# Side-chain swaps in a minibinder against a ComF family protein

The starting design is a 64-residue minibinder with two helices and a C-terminal tail. Its target is a ComF family protein from Fructilactobacillus, possibly a single domain of it.

Target sequence: MKSFKLINQSLYSYDGVIKEYIDRYKFQGDYRLRKLVATQITELIKKYEVVVPIPINQVTMGVRKFNQVTGWLEEVNYTMVLTAKPKLKAQFQKNRSERLQTQQPFAMNEKYVEMIKQKQICLVDDIYTTGTTLHHAAQLLLDNGAQSVRSITLAR

Starting binder sequence: MTEEERKQVQLQLEAFFKFLIKQIDELGDDASDEEFDKLLEMEKSFLKELEEKYGVEPEDFSIQ

The two are predicted to dock like this:
């Protein structure tokens, strides 16, 4: 894997009222709350040529019923450039080290591969923790010809 | 913006966000789009006032 440093910008620390918001919005499914953050996120992403939300897989969509990231982006012309791979039953197939080192959780949506070439891309996600998921997403976009990739999250 | 000003901006953002959540809860599940839009206009006005008060742009509100 080629070394690069993903530049990420977060609006808030993941504690206090923001943790409560995420619990209620994402985990309890109060979809009304999506609009509270949309204004701030929309202002941050204006300068990017292509806005790429982090997708959720079909299993998670079935339980949660919505993608928490695209809920913030209803007024944004975003593109679902990435798709999430279904989880395998990896506990019996791979050890923990192999899961952490070898899993690319995303694939390119082939119809958008040309759209991202030579573009300044903004990845959008909810929480920045280790950055591993966002780094995998950014690597995939760069490998397919993006000029640059930065990320914006609600919290970290 | 100074480190102290950044702290004050963040405190104000979080306090206002908490206020907005409380207002949404008081509106209840049957709130109209117009009622929500009024709260969102308050948020936009609040953010604009912070930008003017500290002489900053929206991206300066993020933590770094």
């Amino acid at each position: 894997m080629k070394s690069f440093k993903l530049i990420n910008q977060s609006l808030y620390s993941y504690d206090g009222v923001i943790k409560e918001y995420i619990d209620r919005y994402k985990f309890q499914g109060d979809y009304r709350l999506r609009k509270l953050v949309a204004t701030q996120i929309t202002e941050l992403i204006k300068k990017y040529e292509v806005v790429v939300p982090i997708p959720i897989n079909q299993v998670t969509m079935g339980v949660r019923k919505f993608n928490q990231v695209t809920g913030w982006l209803e007024e944004v012309n975003y593109t679902m450039v990435l798709t999430a791979k279904p989880k395998l039953k990896a506990q019996f197939q791979k050890n923990r080290s192999e899961r952490l080192q070898t899993q690319q959780p995303f694939a390119m949506n082939e119809k958008y591969v040309e759209m991202i070439k030579q573009k300044q891309i903004c990845l959008v996600d909810d929480i920045y923790t280790t950055g591993t998921t966002l780094h995998h997403a950014a690597q995939l976009l760069l490998d397919n010809g993006a000029q640059s990739v930065r990320s914006i999250t609600l919290a970290r | 913006m100074t480190e102290e000003e950044r702290k004050q901006v963040q405190l104000q953002l979080e306090a206002f966000f908490k206020f907005l959540i409380k207002q949404i809860d008081e509106l209840g599940d049957d709130a109209s789009d117009e009622e929500f839009d009024k709260l969102l206009e308050m948020e936009k006005s609040f953010l604009k006032e912070l930008e003017e008060k500290y002489g900053v742009e929206p991206e300066d509100f993020s933590i770094q």

The binder's first helix lies across the target's Tyr12 and a hydrophobic patch that includes Val17, Ile18, Tyr21 and Leu36. Its second helix runs past the target's Arg32, Lys35 and Gln40, and its tail pairs backbone to backbone with the target's Ser10.

All structures and outcomes here are computed predictions, not laboratory measurements. Each trial is compared with the reference, the best design up to that point. Swapped residues always belong to the binder, and the residues they contact belong to the target.

## Trial 1

Tryptophan in place of Leu40 comes with valine in place of Phe61. Leu40 rests on the target's Lys35, while Phe61 only grazes Leu11. The predicted effect is reduced binding. Trp40 adds contact with the target's Leu36, and Val61 remains marginal. The contacts do not explain the loss, and neither swap is kept.

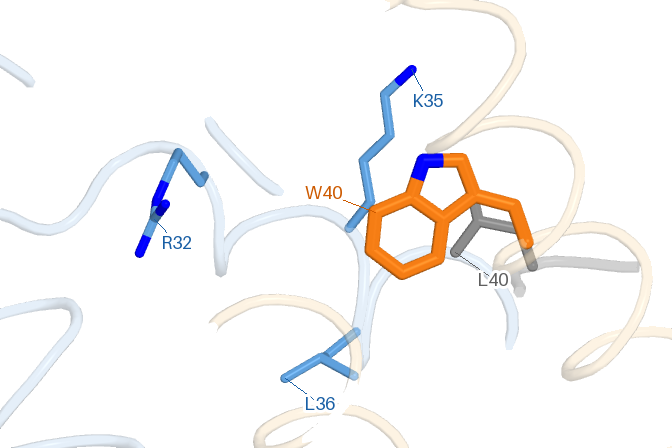
Tryptophan in place of Leu40 near the target's Arg32, Lys35 and Leu36, with the old side chain gray, the new one orange and target residues blue. Throughout, dashed lines are the polar contacts of just the one model drawn; a bond that most other predictions lack is treated as absent in the text.

## Trial 2

This trial puts tyrosine in place of Gln10, which brushes the target's Leu11 and Tyr12, and aspartate in place of Glu59, which forms a salt bridge with Lys47. The pair hurts predicted binding.

Tyr10 packs against Tyr12 and bonds to the Ser13 backbone, while Asp59 keeps the bridge and reaches Gln9 and Leu44. However, the binder's Glu14 and Leu20 lose their packing, so a shift of the first helix may offset these gains. The reference stands.

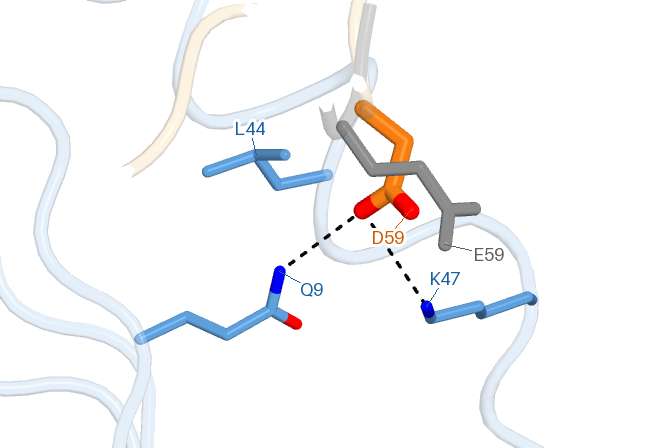
Aspartate in place of Glu59, with the target's Gln9, Leu44 and Lys47.

## Trial 3

Methionine in place of Ile21 accompanies glutamine in place of Glu43. Both old residues make only glancing contact, Ile21 around the target's Tyr21 and Glu43 around Leu36. Modeling suggests that the binder gains affinity.

Met21 packs against the target's Glu20, Tyr21 and Arg24. Gln43 lies against Leu36 and Thr39, hydrogen bonding to the former's backbone and to the latter. Methionine has a longer reach than isoleucine, and an amide can donate hydrogen bonds where a carboxylate cannot, so either may contribute. Both enter the reference.

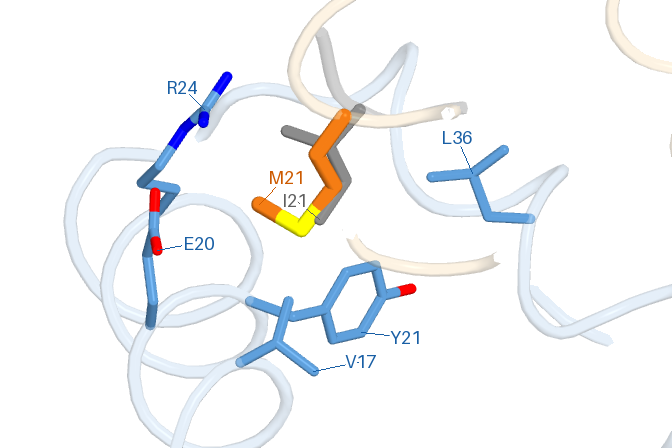
Methionine in place of Ile21, with the target's Val17, Glu20, Tyr21, Arg24 and Leu36.

## Trial 4

Leucine goes in place of both Phe36, which lies on the target's Arg32, and Ser62, which hydrogen bonds to Gln9. The variant is expected to associate more readily than the reference.

The binder's Leu36 touches Lys35 as well as Arg32. Leu62 gives up the hydrogen bond and settles against the target's Gln9, Leu11 and Leu44. Covering those leucines plausibly anchors the tail, although its share of the gain is not isolated. Both swaps carry forward.

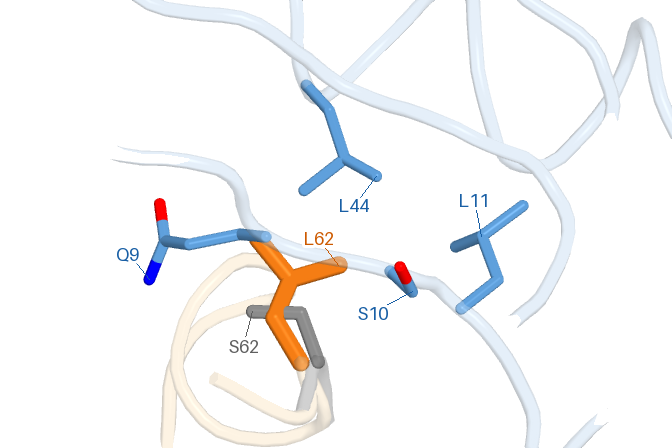
Leucine in place of Ser62, with the target's Gln9, Ser10, Leu11 and Leu44.

## Trial 5

The swaps are tryptophan in place of Leu13, which packs against the target's Tyr12, and glutamine in place of Leu40, which rests on Lys35. Predicted binding deteriorates.

Trp13 bonds to Tyr12 and reaches the target's Gln40, and the new glutamine still touches Lys35. The binder's Glu14 and Phe17 both lose their packing on Tyr12. The bulky indole may crowd them, or position 40 may suffer from becoming polar. Neither swap is retained.

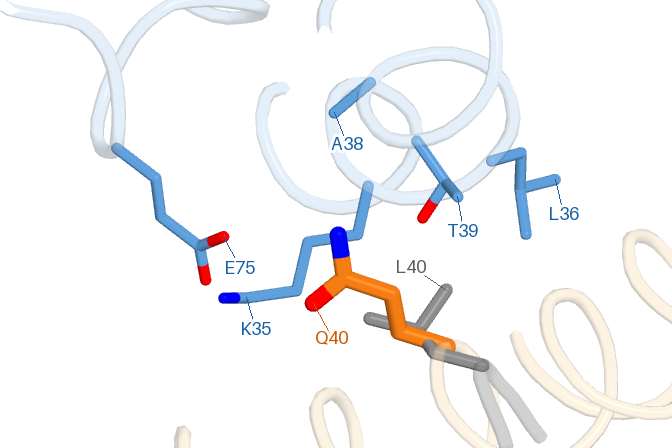
Glutamine in place of Leu40, with the target's Lys35, Leu36, Ala38 and Thr39.

## Trial 6

Glutamine in place of Phe17 is paired with tyrosine in place of Leu62. Phe17 sits in the target's hydrophobic patch, and Leu62 covers Gln9, Leu11 and Leu44. The modeled binder grips about as tightly as the reference.

Gln17 loses most of the ring's packing but hydrogen bonds to the target's Tyr12, Gln40 and Leu36 backbone. Tyr62 keeps the leucine's partners and also bonds to Gln40. Polar contacts may compensate for lost hydrophobic ones. The reference is unchanged.

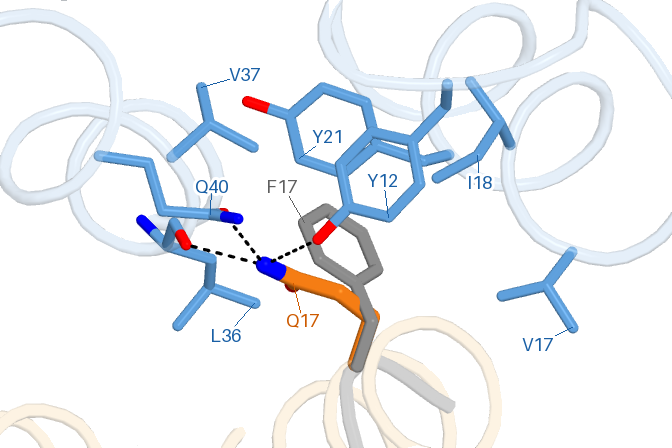
Glutamine in place of Phe17, with the target's Tyr12, Ile18, Tyr21, Leu36, Val37 and Gln40.

## Trial 7

Valine in place of Leu13, a partner of the target's Tyr12, comes with glycine in place of Gln43, which bonds to Thr39 and the Leu36 backbone. The prediction is sharply reduced binding.

Val13 still touches Tyr12, but Gly43 makes no lasting contact, and the binder's Phe17 slips off the target's Tyr21 and Leu36. Glycine removes the amide and tends to destabilize helices, which makes it the likelier cause. Both swaps are dropped.

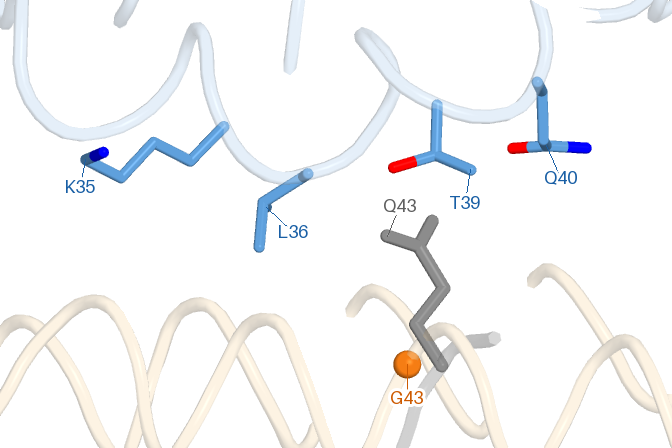
Glycine in place of Gln43, with the target's Lys35, Leu36, Thr39 and Gln40.

## Trial 8

This trial combines methionine in place of Gln10, isoleucine in place of Leu40 and arginine in place of Gln43. The old residues respectively skim the target's Tyr12, rest on Lys35, and bond to Leu36 and Thr39. The combination greatly hurts predicted binding.

Met10 packs against Tyr12, and Ile40 adds the target's Leu36. Arg43 keeps the backbone bond but exchanges Thr39 for Gln40. A long cation may sit poorly so near the target's Lys35, though the contacts do not account for a loss this large. The reference stands.

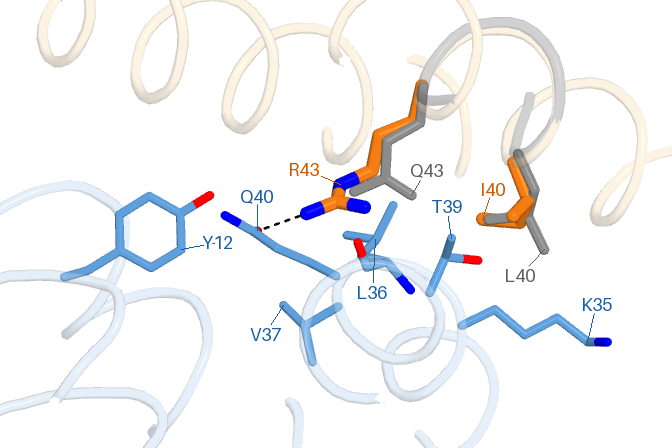
Arginine in place of Gln43 and isoleucine in place of Leu40, with the target's Lys35, Leu36, Thr39 and Gln40.

## Trial 9

The swaps are arginine in place of Lys18, tyrosine in place of Leu47 and aspartate in place of Gln64. Lys18 touches the target's Val17, Leu47 grazes Thr39 and Gln40, and Gln64 grazes Asn8, Gln9 and Arg156. Modeling suggests that the binder retains its affinity.

Arg18 stays on Val17, Tyr47 packs more closely and bonds to Gln40, and Asp64 bonds to Gln9 and, through the backbone, to Arg156. These bonds may merely replace bonds to water. None of the swaps is adopted.

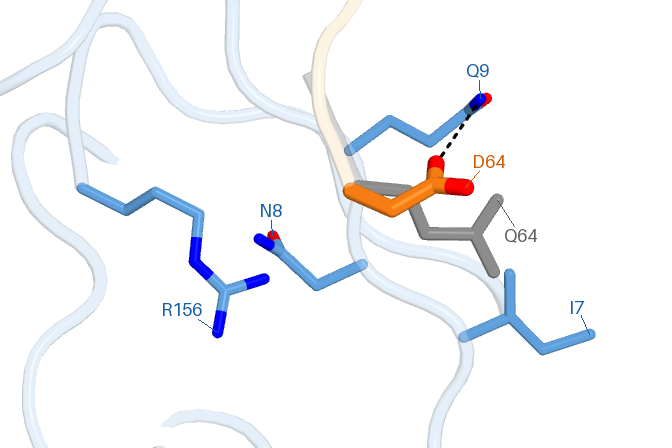
Aspartate in place of Gln64, with the target's Ile7, Asn8, Gln9 and Arg156.

## Trial 10

Arginine in place of Leu13 joins glutamine in place of Glu14 and tyrosine in place of Ala31. Leu13 and Glu14 pack against the target's Tyr12, with Glu14 also touching Val17 and lying near the like-charged Asp15. Ala31 has no stable partner. The variant is predicted to associate more readily than the reference.

Arg13 keeps Tyr12 and bonds to the target's Gln40 and Leu11 backbone. Gln14 bonds to Asp15 and the Ser13 backbone, probably turning a repulsion into an attraction. Tyr31 packs against and bonds to Asp30 and Arg32. The gain cannot be apportioned here, and all three swaps enter the reference.

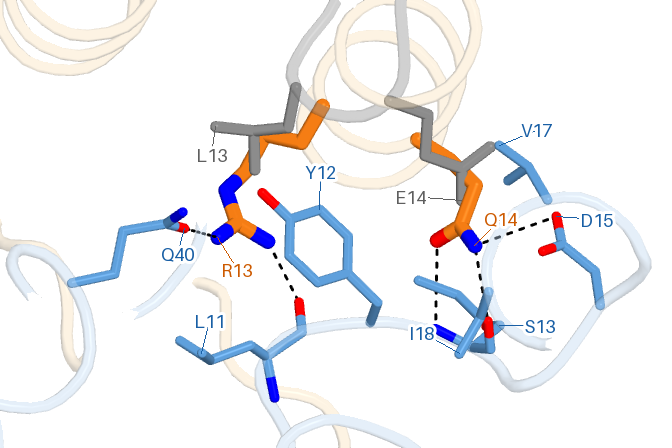
Glutamine in place of Glu14 and arginine in place of Leu13, with the target's Leu11, Tyr12, Ser13, Asp15 and Gln40.

## Trial 11

Leucine in place of Pro58, which brushes the target's Glu43 and Leu44, comes with aspartate in place of Gln64, loosely placed near Gln9 and Arg156. Predicted binding remains comparable.

Leu58 packs against the target's Leu11, Gln40 and Leu44, and Asp64 bonds to Gln9 and Arg156. Losing proline's rigidity may cancel the benefit. The reference stands.

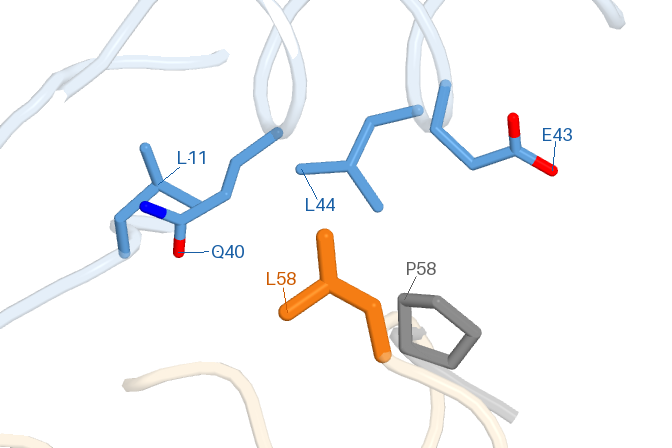
Leucine in place of Pro58, with the target's Leu11, Gln40, Glu43 and Leu44.

## Trial 12

Glutamine in place of Glu51, which has no persistent contact, accompanies leucine in place of the lightly engaged Pro58. The binder is expected to grip about as tightly as the reference.

Gln51 stays clear of the target, while Leu58 meets Leu11, Gln40, Glu43 and Leu44. The binder's Leu62 already covers both leucines, so further packing may be redundant. Neither swap is kept.

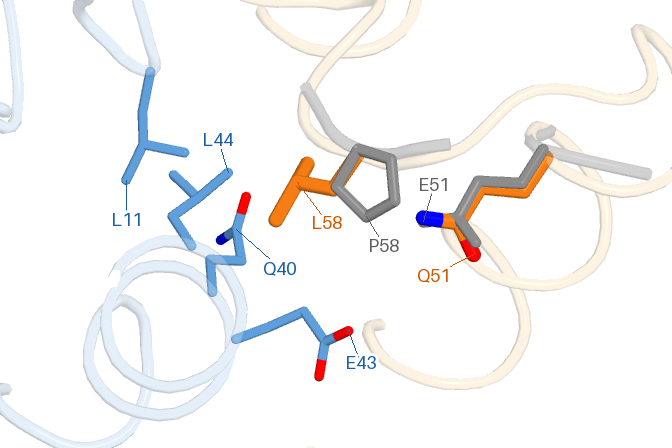
Leucine in place of Pro58 and glutamine in place of Glu51, with the target's Leu11, Gln40, Glu43 and Leu44.

## Trial 13

Lysine in place of Arg6, which lies off the interface, joins leucine in place of Pro58 and aspartate in place of Gln64, both marginal tail contacts. The prediction is no real change in binding.

Lys6 preserves the charge and finds no partner. Leu58 packs as in trial 11, and Asp64 makes a backbone bond to the target's Arg156, apparently to little effect. The reference stands.

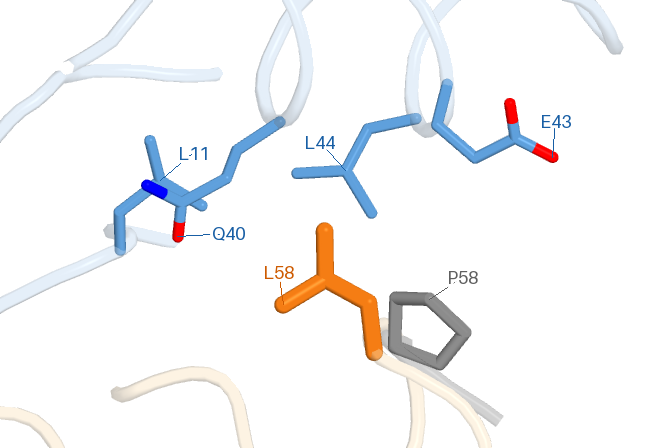
Leucine in place of Pro58, beside the target's Leu11, Gln40, Glu43 and Leu44.

## Trial 14

The swaps are lysine in place of Glu3 and glutamine in place of Glu51, neither of which steadily touches the target. They neither help nor hurt predicted binding. The new residues also lack partners, suggesting that charge matters little at these sites. Neither is adopted.

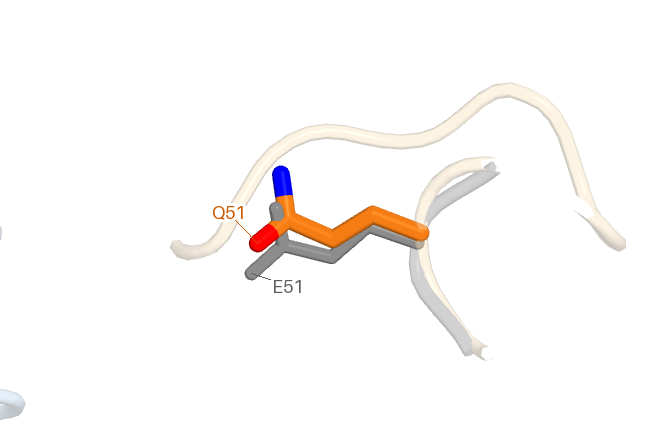
Glutamine in place of Glu51, with no target residue near enough to be drawn.

## Trial 15

Asparagine in place of Gly55, which has no regular partner, comes with aspartate in place of Gln64, at the fringe of the target's Gln9 and Arg156. Modeled affinity is retained. Asn55 remains unengaged, and Asp64 only skims the target, so its earlier bonds appear easily lost. The reference is unchanged.

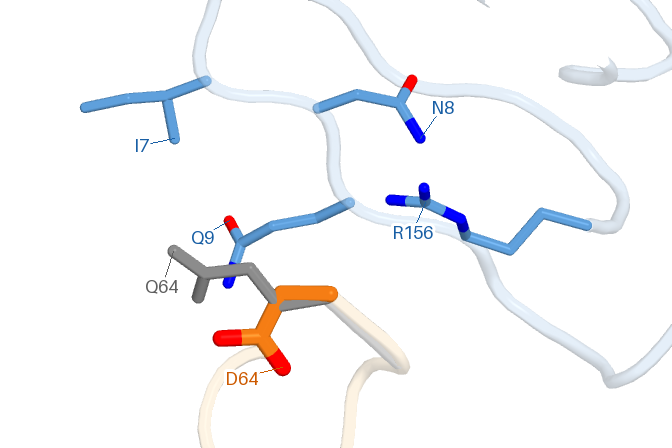
Aspartate in place of Gln64, beside the target's Ile7, Asn8, Gln9 and Arg156.

## Trial 16

Asparagine in place of Lys18, which touches the target's Val17, accompanies glutamate in place of Asp33, which forms a salt bridge with Arg32. The variant is predicted to associate as readily as the reference.

Asn18 keeps Val17. The longer Glu33 packs against Arg32 and bridges to the target's Lys35 instead, seemingly an even trade. Neither swap carries forward.

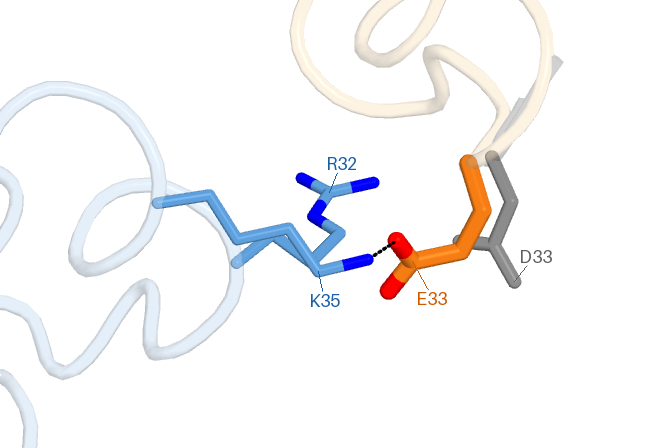
Glutamate in place of Asp33, with the target's Arg32 and Lys35.

## Trial 17

Isoleucine in place of Gln14 joins leucine in place of Pro58 and aspartate in place of Gln64. Gln14 bonds to the target's Asp15 and Ser13 backbone, while the two tail residues make only light contact. Predicted binding deteriorates.

Ile14 packs against the target's Tyr12, Val17 and Ile18 but cannot make the amide's bonds, and the binder's Tyr31 loses its bonds to Asp30 and Arg32. The tail swaps make much the same contacts as in trial 11, where they are neutral, which points to Ile14. This site seems to value hydrogen bonding over hydrophobic contact. The reference stands.

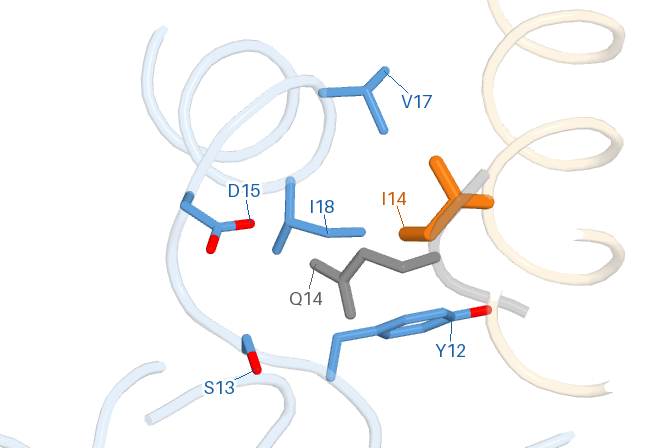
Isoleucine in place of Gln14, with the target's Tyr12, Ser13, Asp15, Val17 and Ile18.

## Trial 18

Glutamate in place of Met42, which has no lasting target contact, joins leucine in place of Pro58 and aspartate in place of Gln64, both at the interface's edge. The modeled grip is about as tight as that of the reference.

Glu42 finds no partner, Leu58 again meets the target's Leu11, Gln40 and Leu44, and Asp64 bonds to Gln9. These tail contacts again seem dispensable, and no swap is kept.

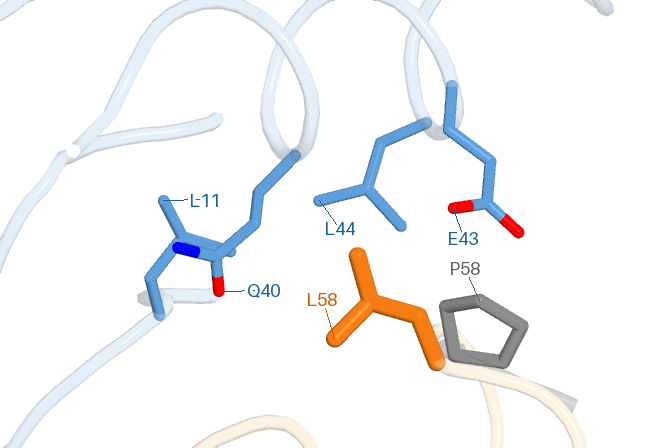
Leucine in place of Pro58, near the target's Leu11, Gln40, Glu43 and Leu44.

## The final design

The best design is the trial 10 variant, carrying Arg13, Gln14, Met21, Tyr31, Leu36, Gln43 and Leu62. It is predicted to bind far better than the starting design, with a confidently modeled interface.

Final binder sequence: MTEEERKQVQLQRQAFFKFLMKQIDELGDDYSDEELDKLLEMQKSFLKELEEKYGVEPEDFLIQ

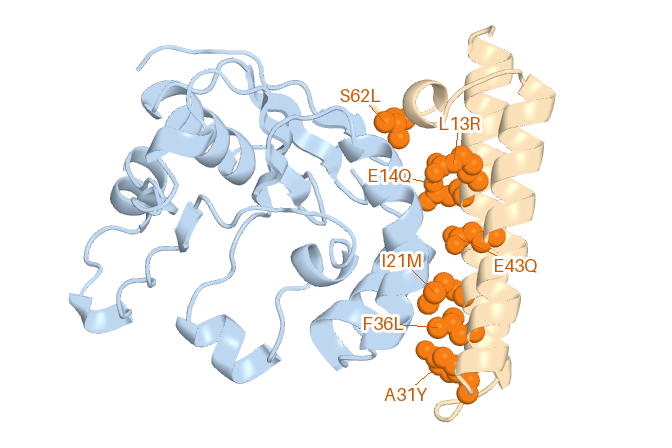
The final complex, with the target pale blue, the binder pale orange and side chains that differ from the start as orange spheres.

## What the predictions favor

On the binder's first helix, the predictions favor hydrogen-bond donors beside the target's Leu11 to Asp15 loop: arginine at 13 and, with the clearest support, glutamine at 14. The binder's Phe17, Met21 and Ile24 cover the hydrophobic patch, although glutamine at 17 is tolerated alongside tyrosine at 62.

The target's Arg32 is met by the binder's Tyr31, Asp33 and Leu36. Leucine at 40 and glutamine at 43 engage the target's Leu36 and are worth preserving. In the tail, a large hydrophobic side chain at 62 covers the target's Leu11 and Leu44, while the binder's Ile63 pairs with the Ser10 backbone.

The predictions argue against an acid or isoleucine at 14 and against glycine or arginine at 43. Every variant lacking Leu40 also fares worse, but the evidence at 40 and 43 comes only from combined swaps. Extra contacts at 58 and 64, and swaps away from the interface, bring no predicted gain.